The binder covers a patch on the SpoIIAA-like protein from Sphingomonas made up of one face of a helix, the loop that follows it and a second loop nearby. Charged side chains, many of them arginines, mingle here with nonpolar ones.

Target sequence: MHSITTDLGSGIIEVEASGFWTLAHVEDFLRDLEREARSVLATGKRHMLLCNFTRAAIQPQEVIAMLQRMALTMPLRSRKVALYTNGKLARLQVKRIASVRDDMAVFDDRASALAWMLTDMQQRAAP

The starting design is a helical minibinder of 65 residues: MEDLERARGRNFLENRPLEKFERGVRNADKDAIDEWIEYVRSYGGDSERMKKLLKLLEERKKKFQ

Nothing here was measured in an experiment; all structures and binding effects are computational predictions. Each variant is made from the best design so far and compared with it.

## Variant 1

What does A28Q+W36I do to the starting design?

Prediction: The pair is predicted to be severely damaging. The binder's loop residue A28 rests on target G44, and its W36, in helix 3, on target L41 and A42. The variant cannot be placed reliably on the target. Losing the broad indole ring is a plausible cause, but neither replacement is tested alone.

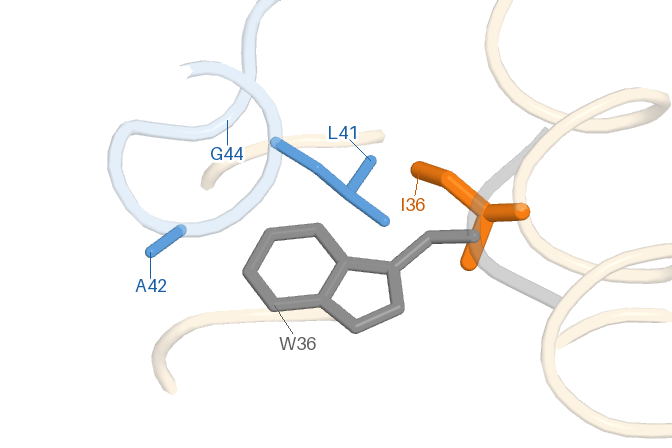
W36I beside target L41, A42 and G44, with the old side chain gray, the new one orange and target residues blue. Throughout, dashed lines are the polar contacts of just the one model drawn; only those that persist from model to model count as bonds in the text.

## Variant 2

How does R8L+F12D, in the binder's first helix, fare?

Prediction: Heavy damage is expected. Originally, binder R8 lies against target R31 and forms a salt bridge with target E34, while binder F12 leans on target R38. With both the positive charge and the ring removed, no dependable binding arrangement emerges.

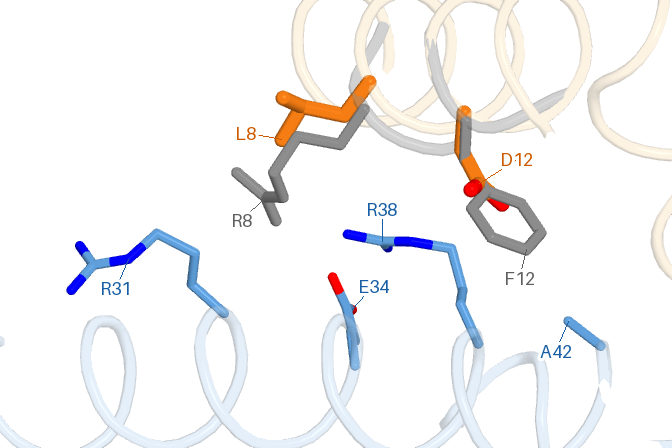
R8L+F12D laid onto the earlier design's pose, near target R31, E34, R38 and A42.

## Variant 3

What follows from F12M alone?

Prediction: It is predicted to be damaging, and the binder's placement becomes uncertain. Methionine is nonpolar, but its flexible chain probably covers target R38 less well than a flat aromatic ring does.

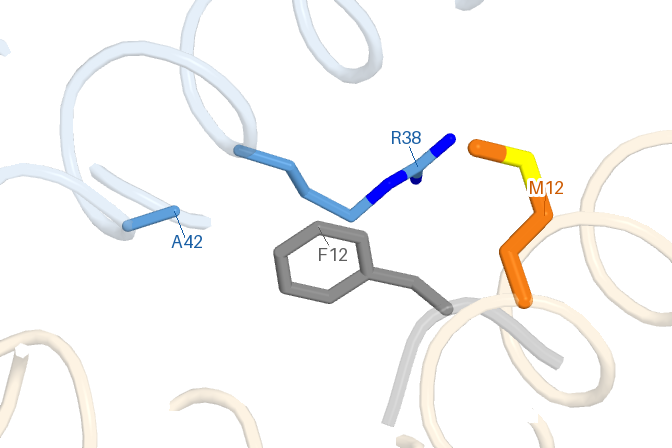
F12M beside target R38 and A42.

## Variant 4

And F12S, at the same position?

Prediction: Serine is predicted to be very damaging, leaving no trustworthy model of the complex. Small and polar, it offers target R38 even less covering surface than methionine, which suggests that this position needs nonpolar bulk.

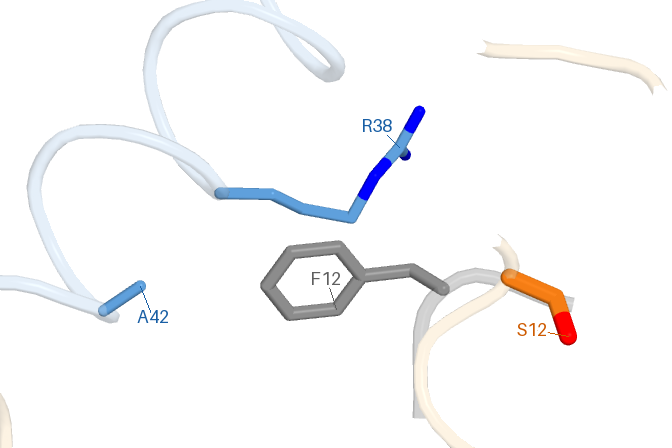
F12S laid onto the earlier design's pose, near target R38 and A42.

## Variant 5

What is the effect of E35M in helix 3?

Prediction: It is predicted to be tolerated, with little change, and is not kept. Binder E35 touches target L76 and hydrogen-bonds to the backbone of target R77. Methionine gives up that bond but lies against target R46, L76 and R77, apparently an even trade.

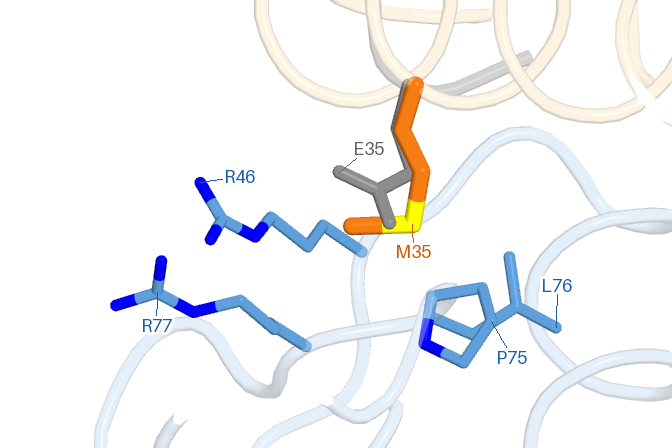
E35M among target R46, P75, L76 and R77.

## Variant 6

How does the design respond to E5K+Y39D?

Prediction: The combination comes out as strongly damaging. Binder E5 originally meets target E34 and P75, and binder Y39 meets target R38 and L76. Lysine might suit the acidic E34, while aspartate removes a large packing surface. The variant has no reliable placement, and the two effects cannot be separated.

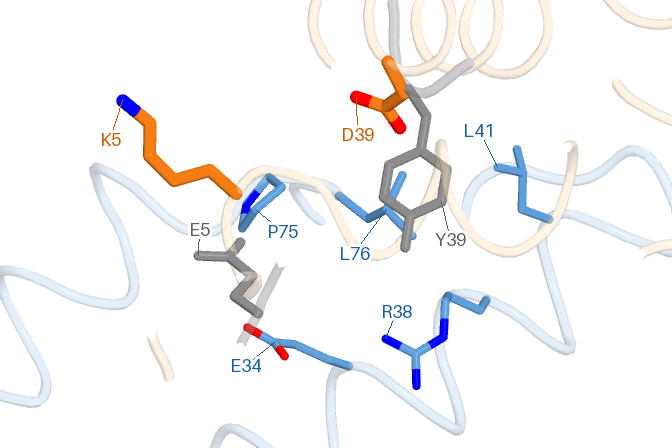
E5K+Y39D laid onto the earlier design's pose, near target E34, R38, P75 and L76.

## Variant 7

What happens with E35W?

Prediction: Tryptophan is predicted to be highly damaging. The glutamate's contacts with target L76 and R77 give way to an uncertain complex. Since methionine is tolerated here, the likely problem is the size of the rigid ring more than the lost charge.

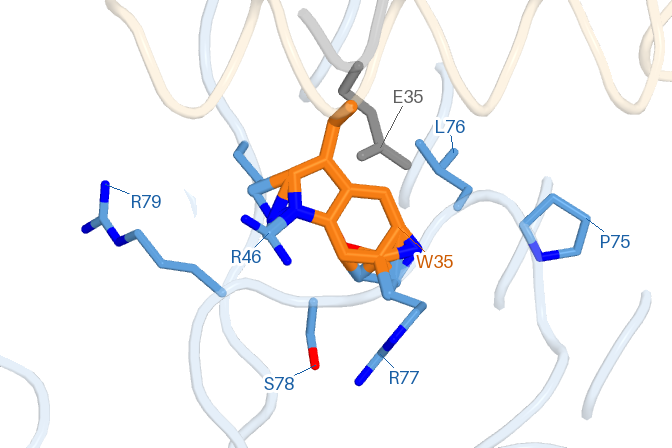
E35W beside target R46 and the stretch from P75 to R79.

## Variant 8

Where does D29E+Y43V leave the design?

Prediction: The pair is predicted to be advantageous, and both replacements are carried forward. Binder loop residue 29 trades a salt bridge with target R79 for a backbone-to-backbone hydrogen bond with target G44. In helix 3, binder Y43 touches target P75, whereas valine finds no lasting partner.

Binder E5 also leaves target P75, and binder R8 is no longer close to the like-charged target R38. The new bond or the reduced repulsion may help, but neither replacement can take sole credit.

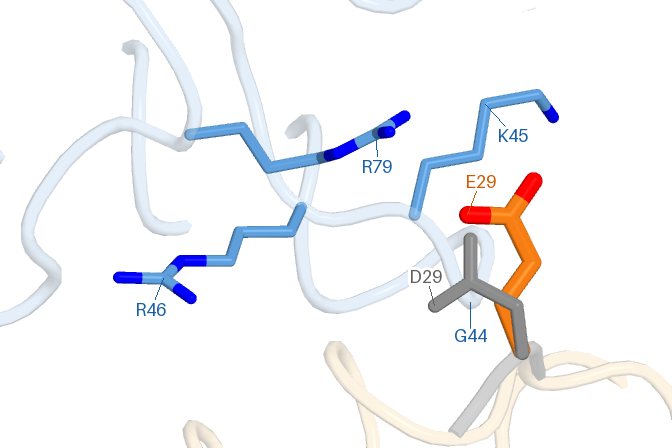
D29E beside target G44, K45, R46 and R79.

## Variant 9

What does E5F do in helix 1?

Prediction: The replacement is computed to be roughly neutral and is not retained. Phenylalanine removes a negative charge near target E34 and rests on target E34 and P75. Binder R8 gains a salt bridge to target E34 but nears target R38, and binder Y39 loses target P75, so gains and losses may cancel.

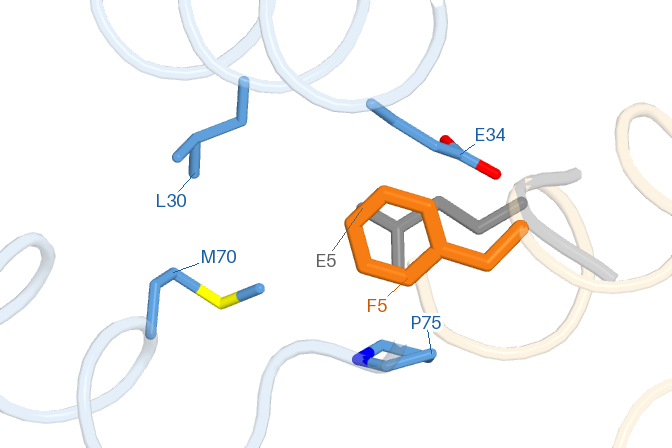
E5F near target L30, E34, M70 and P75.

## Variant 10

How does E35V compare with the best design so far?

Prediction: Valine is predicted to be advantageous and is kept. Beforehand, binder E35 forms a salt bridge with target R46 and hydrogen bonds to the backbone of target L76 and R77. Valine simply nestles against R46 and L76. A compact nonpolar group may fit where tryptophan cannot, while avoiding the cost of stripping water from a carboxylate.

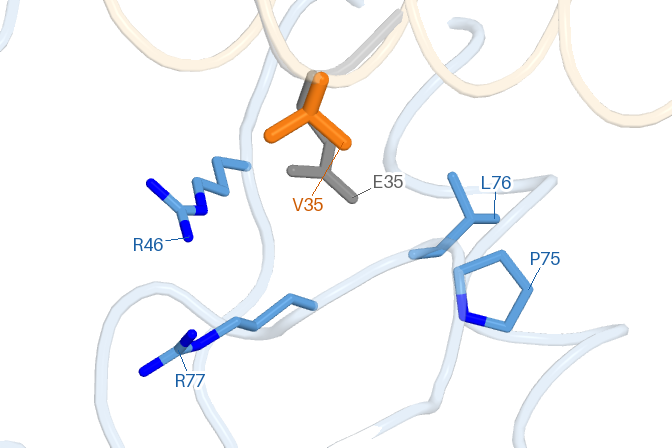
E35V among target R46, P75, L76 and R77.

## Variant 11

What comes of A32Q in helix 3?

Prediction: It is predicted to be severely damaging. Binder A32 sits against target K45 and R46, and with glutamine no convincing complex is found. The helix probably runs too close to this target loop to admit a longer side chain.

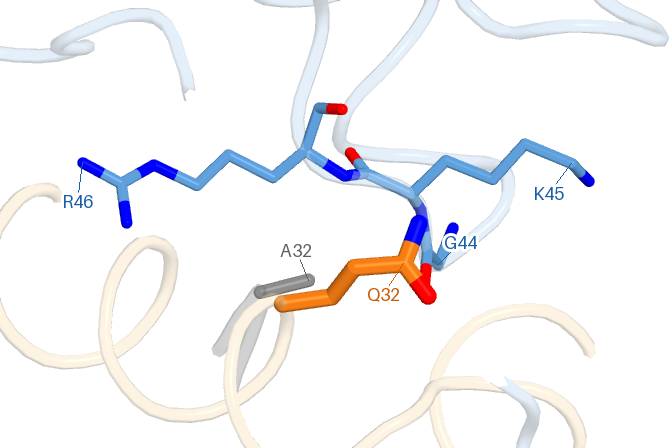
A32Q laid onto the earlier design's pose, near target G44, K45 and R46.

## Variant 12

What is the outcome of R8P+W36F?

Prediction: A strongly damaging effect is expected. Binder R8 normally touches target R31, and binder W36 covers target L41 and A42, but the variant's position is unresolved. Proline can disrupt a helix and phenylalanine is smaller than tryptophan, so either could be responsible.

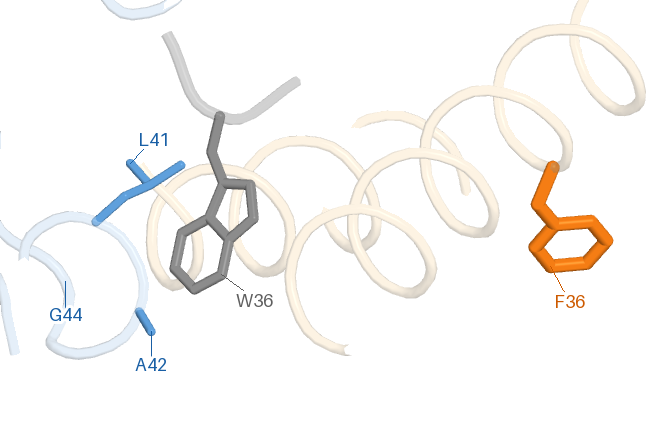
W36F laid onto the earlier design's pose, near target L41, A42 and G44.

## Variant 13

What does E5F do now that the binder carries V35?

Prediction: Again it is predicted to be tolerated without clear gain, so glutamate stays. The ring removes the like-charge pairing with target E34 and reaches target L30, E34, M70, M74 and P75, while binder M1 gains target M70. Binder R8 once more pairs with target E34 and approaches the positive target R38. A wider contact surface does not guarantee better predicted binding.

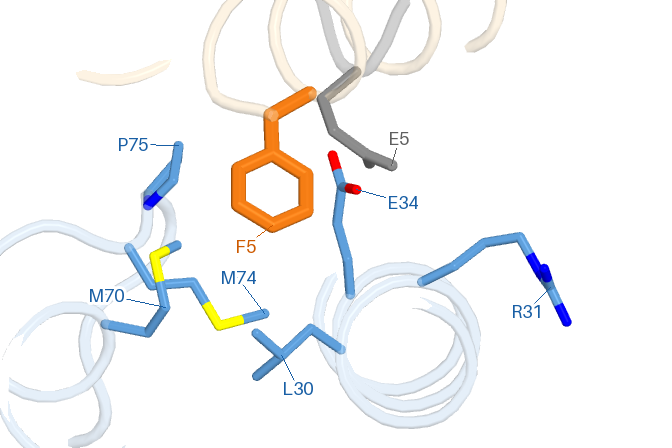
E5F among target L30, R31, E34, M70, M74 and P75.

## Variant 14

How does K20Y+E29L turn out?

Prediction: Together they are predicted to be very damaging, with no reliable bound arrangement. Binder K20, in helix 2, only grazes target A42. Binder E29 has a backbone hydrogen bond to target G44, a salt bridge to target R79 and contacts with target K45 and R124. Leucine may suit these positive neighbours poorly, though the tyrosine could also contribute.

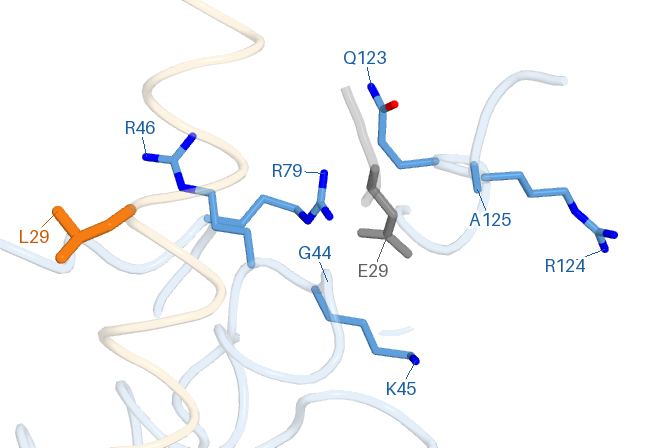
E29L laid onto the earlier design's pose, near target G44, K45, R79 and R124.

## Variant 15

What about E5Y?

Prediction: Tyrosine is predicted to be damaging. It removes the negative charge beside target E34 and lies on target E34 and P75, while binder Y39 loses P75. Binder R8 gains a salt bridge with target E34 and nears target R38. These changes resemble those of the tolerated E5F, so the contacts do not explain the difference.

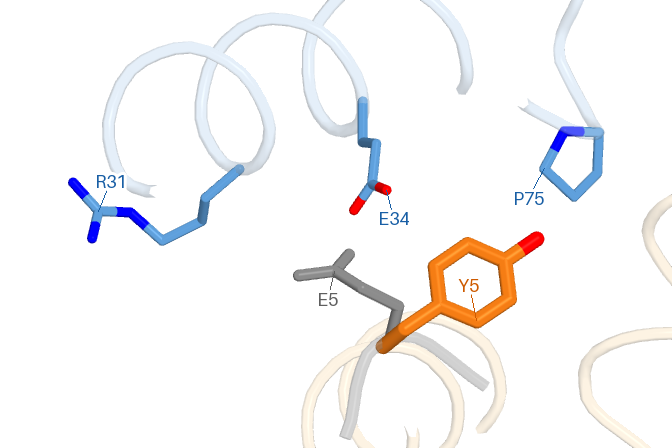
E5Y beside target R31, E34 and P75.

## Variant 16

What results from G24E+W36L?

Prediction: The modelled effect is severely damaging, and the binder cannot be placed with confidence. Binder G24, in helix 2, skims target A42, T43 and G44, where glutamate may lack room. Leucine may also fail to cover target L41 and A42 as binder W36 does.

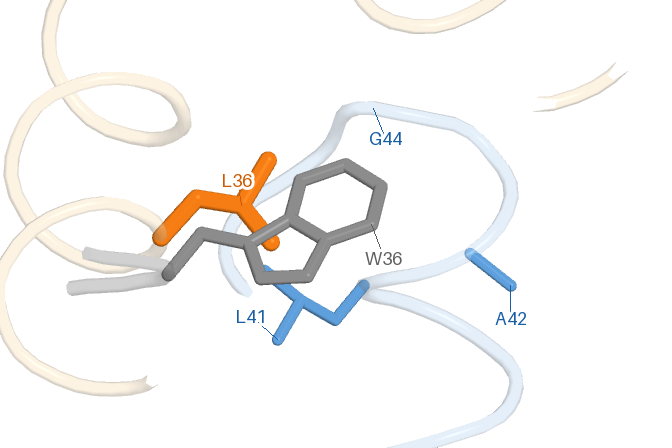
W36L beside target L41, A42 and G44.

## Variant 17

How does F64R, in helix 4, affect the design?

Prediction: It is predicted to be highly damaging. Neither side chain holds a steady contact with the target, and binder Y39 even gains a hydrogen bond to target E34. The interface thus offers no explanation; perhaps the phenylalanine supports the binder's own fold.

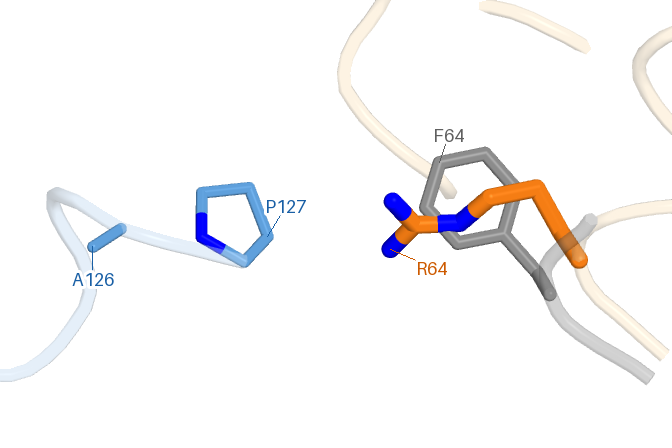
F64R shown with target A126 and P127.

## Variant 18

What does A28W do in the loop before helix 3?

Prediction: It is predicted to be advantageous and is carried forward. Alanine touches only target G44, whereas tryptophan spans target T43 and G44, and the binder shifts. Binder F12 gains target L41 and A42, and binder A32 gains target G44.

Meanwhile, binder F21 leaves target A42, and binder E29 loses its bonds to target G44 and R79. The added packing around the end of the target helix seems to outweigh these losses.

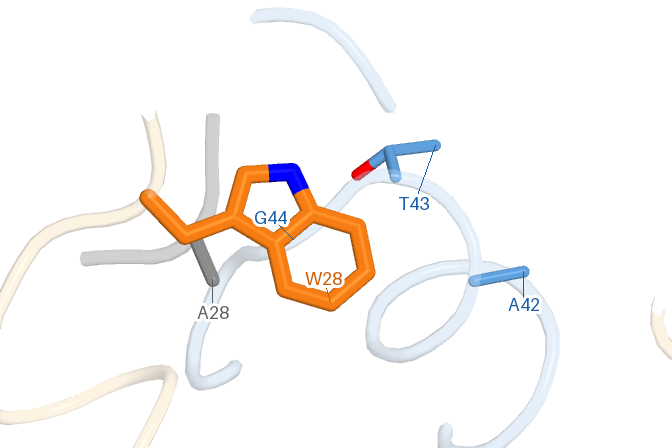
A28W beside target A42, T43 and G44.

## Variant 19

What is the consequence of E5A?

Prediction: Alanine is predicted to be damaging. In the shifted complex, binder E5 lies against target E34 despite their like charges and forms a salt bridge with target R38. Alanine merely brushes E34, while binder R8 pairs with that residue and comes close to target R38. Lost packing and a poorer charge balance at R38 may account for the decline.

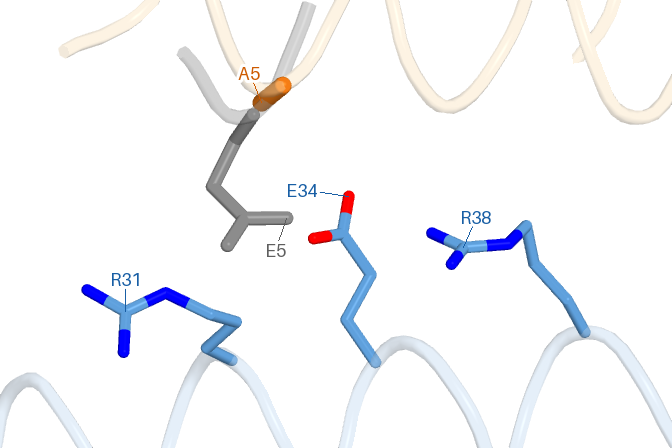
E5A near target R31, E34 and R38.

## What this target wants from a binder

The best design overall carries A28W+D29E+E35V+Y43V. It is predicted to be far better than the start, and its interface is modelled with confidence.

Final sequence: MEDLERARGRNFLENRPLEKFERGVRNWEKDAIDVWIEYVRSVGGDSERMKKLLKLLEERKKKFQ

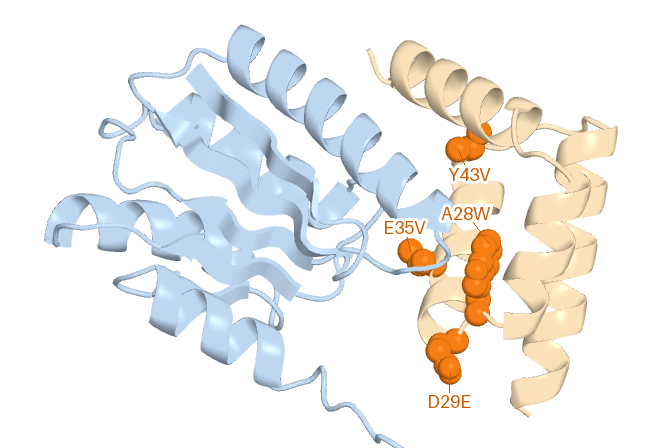
The whole final complex, with the target pale blue, the binder pale orange and the side chains that differ from the start as orange spheres.

The predictions favor aromatic side chains along the target helix and its end: binder F12 on target R38, L41 and A42, and binder W28 on target T43 and G44. They also support keeping binder W36, which touches target L41 and hydrogen-bonds to its backbone, and binder Y39, which spans target R38, L41, P75 and L76. Those two are replaced only alongside other residues, so their individual importance is less certain.

Against target G44, K45 and R46, compact nonpolar side chains are favored, with alanine at binder position 32 and valine at 35. Acidic residues supply the salt bridges, binder E5 to target R38 and binder D31 to target R79, although phenylalanine is tolerated at position 5 in earlier designs. Binder E29 and V43 are supported only as a pair.

In the binder, the predictions argue against giving up the ring at position 12 and against glutamine at 32, tryptophan at 35, and alanine or tyrosine at 5. They also disfavor arginine in place of F64, even though that residue makes no lasting contact with the target.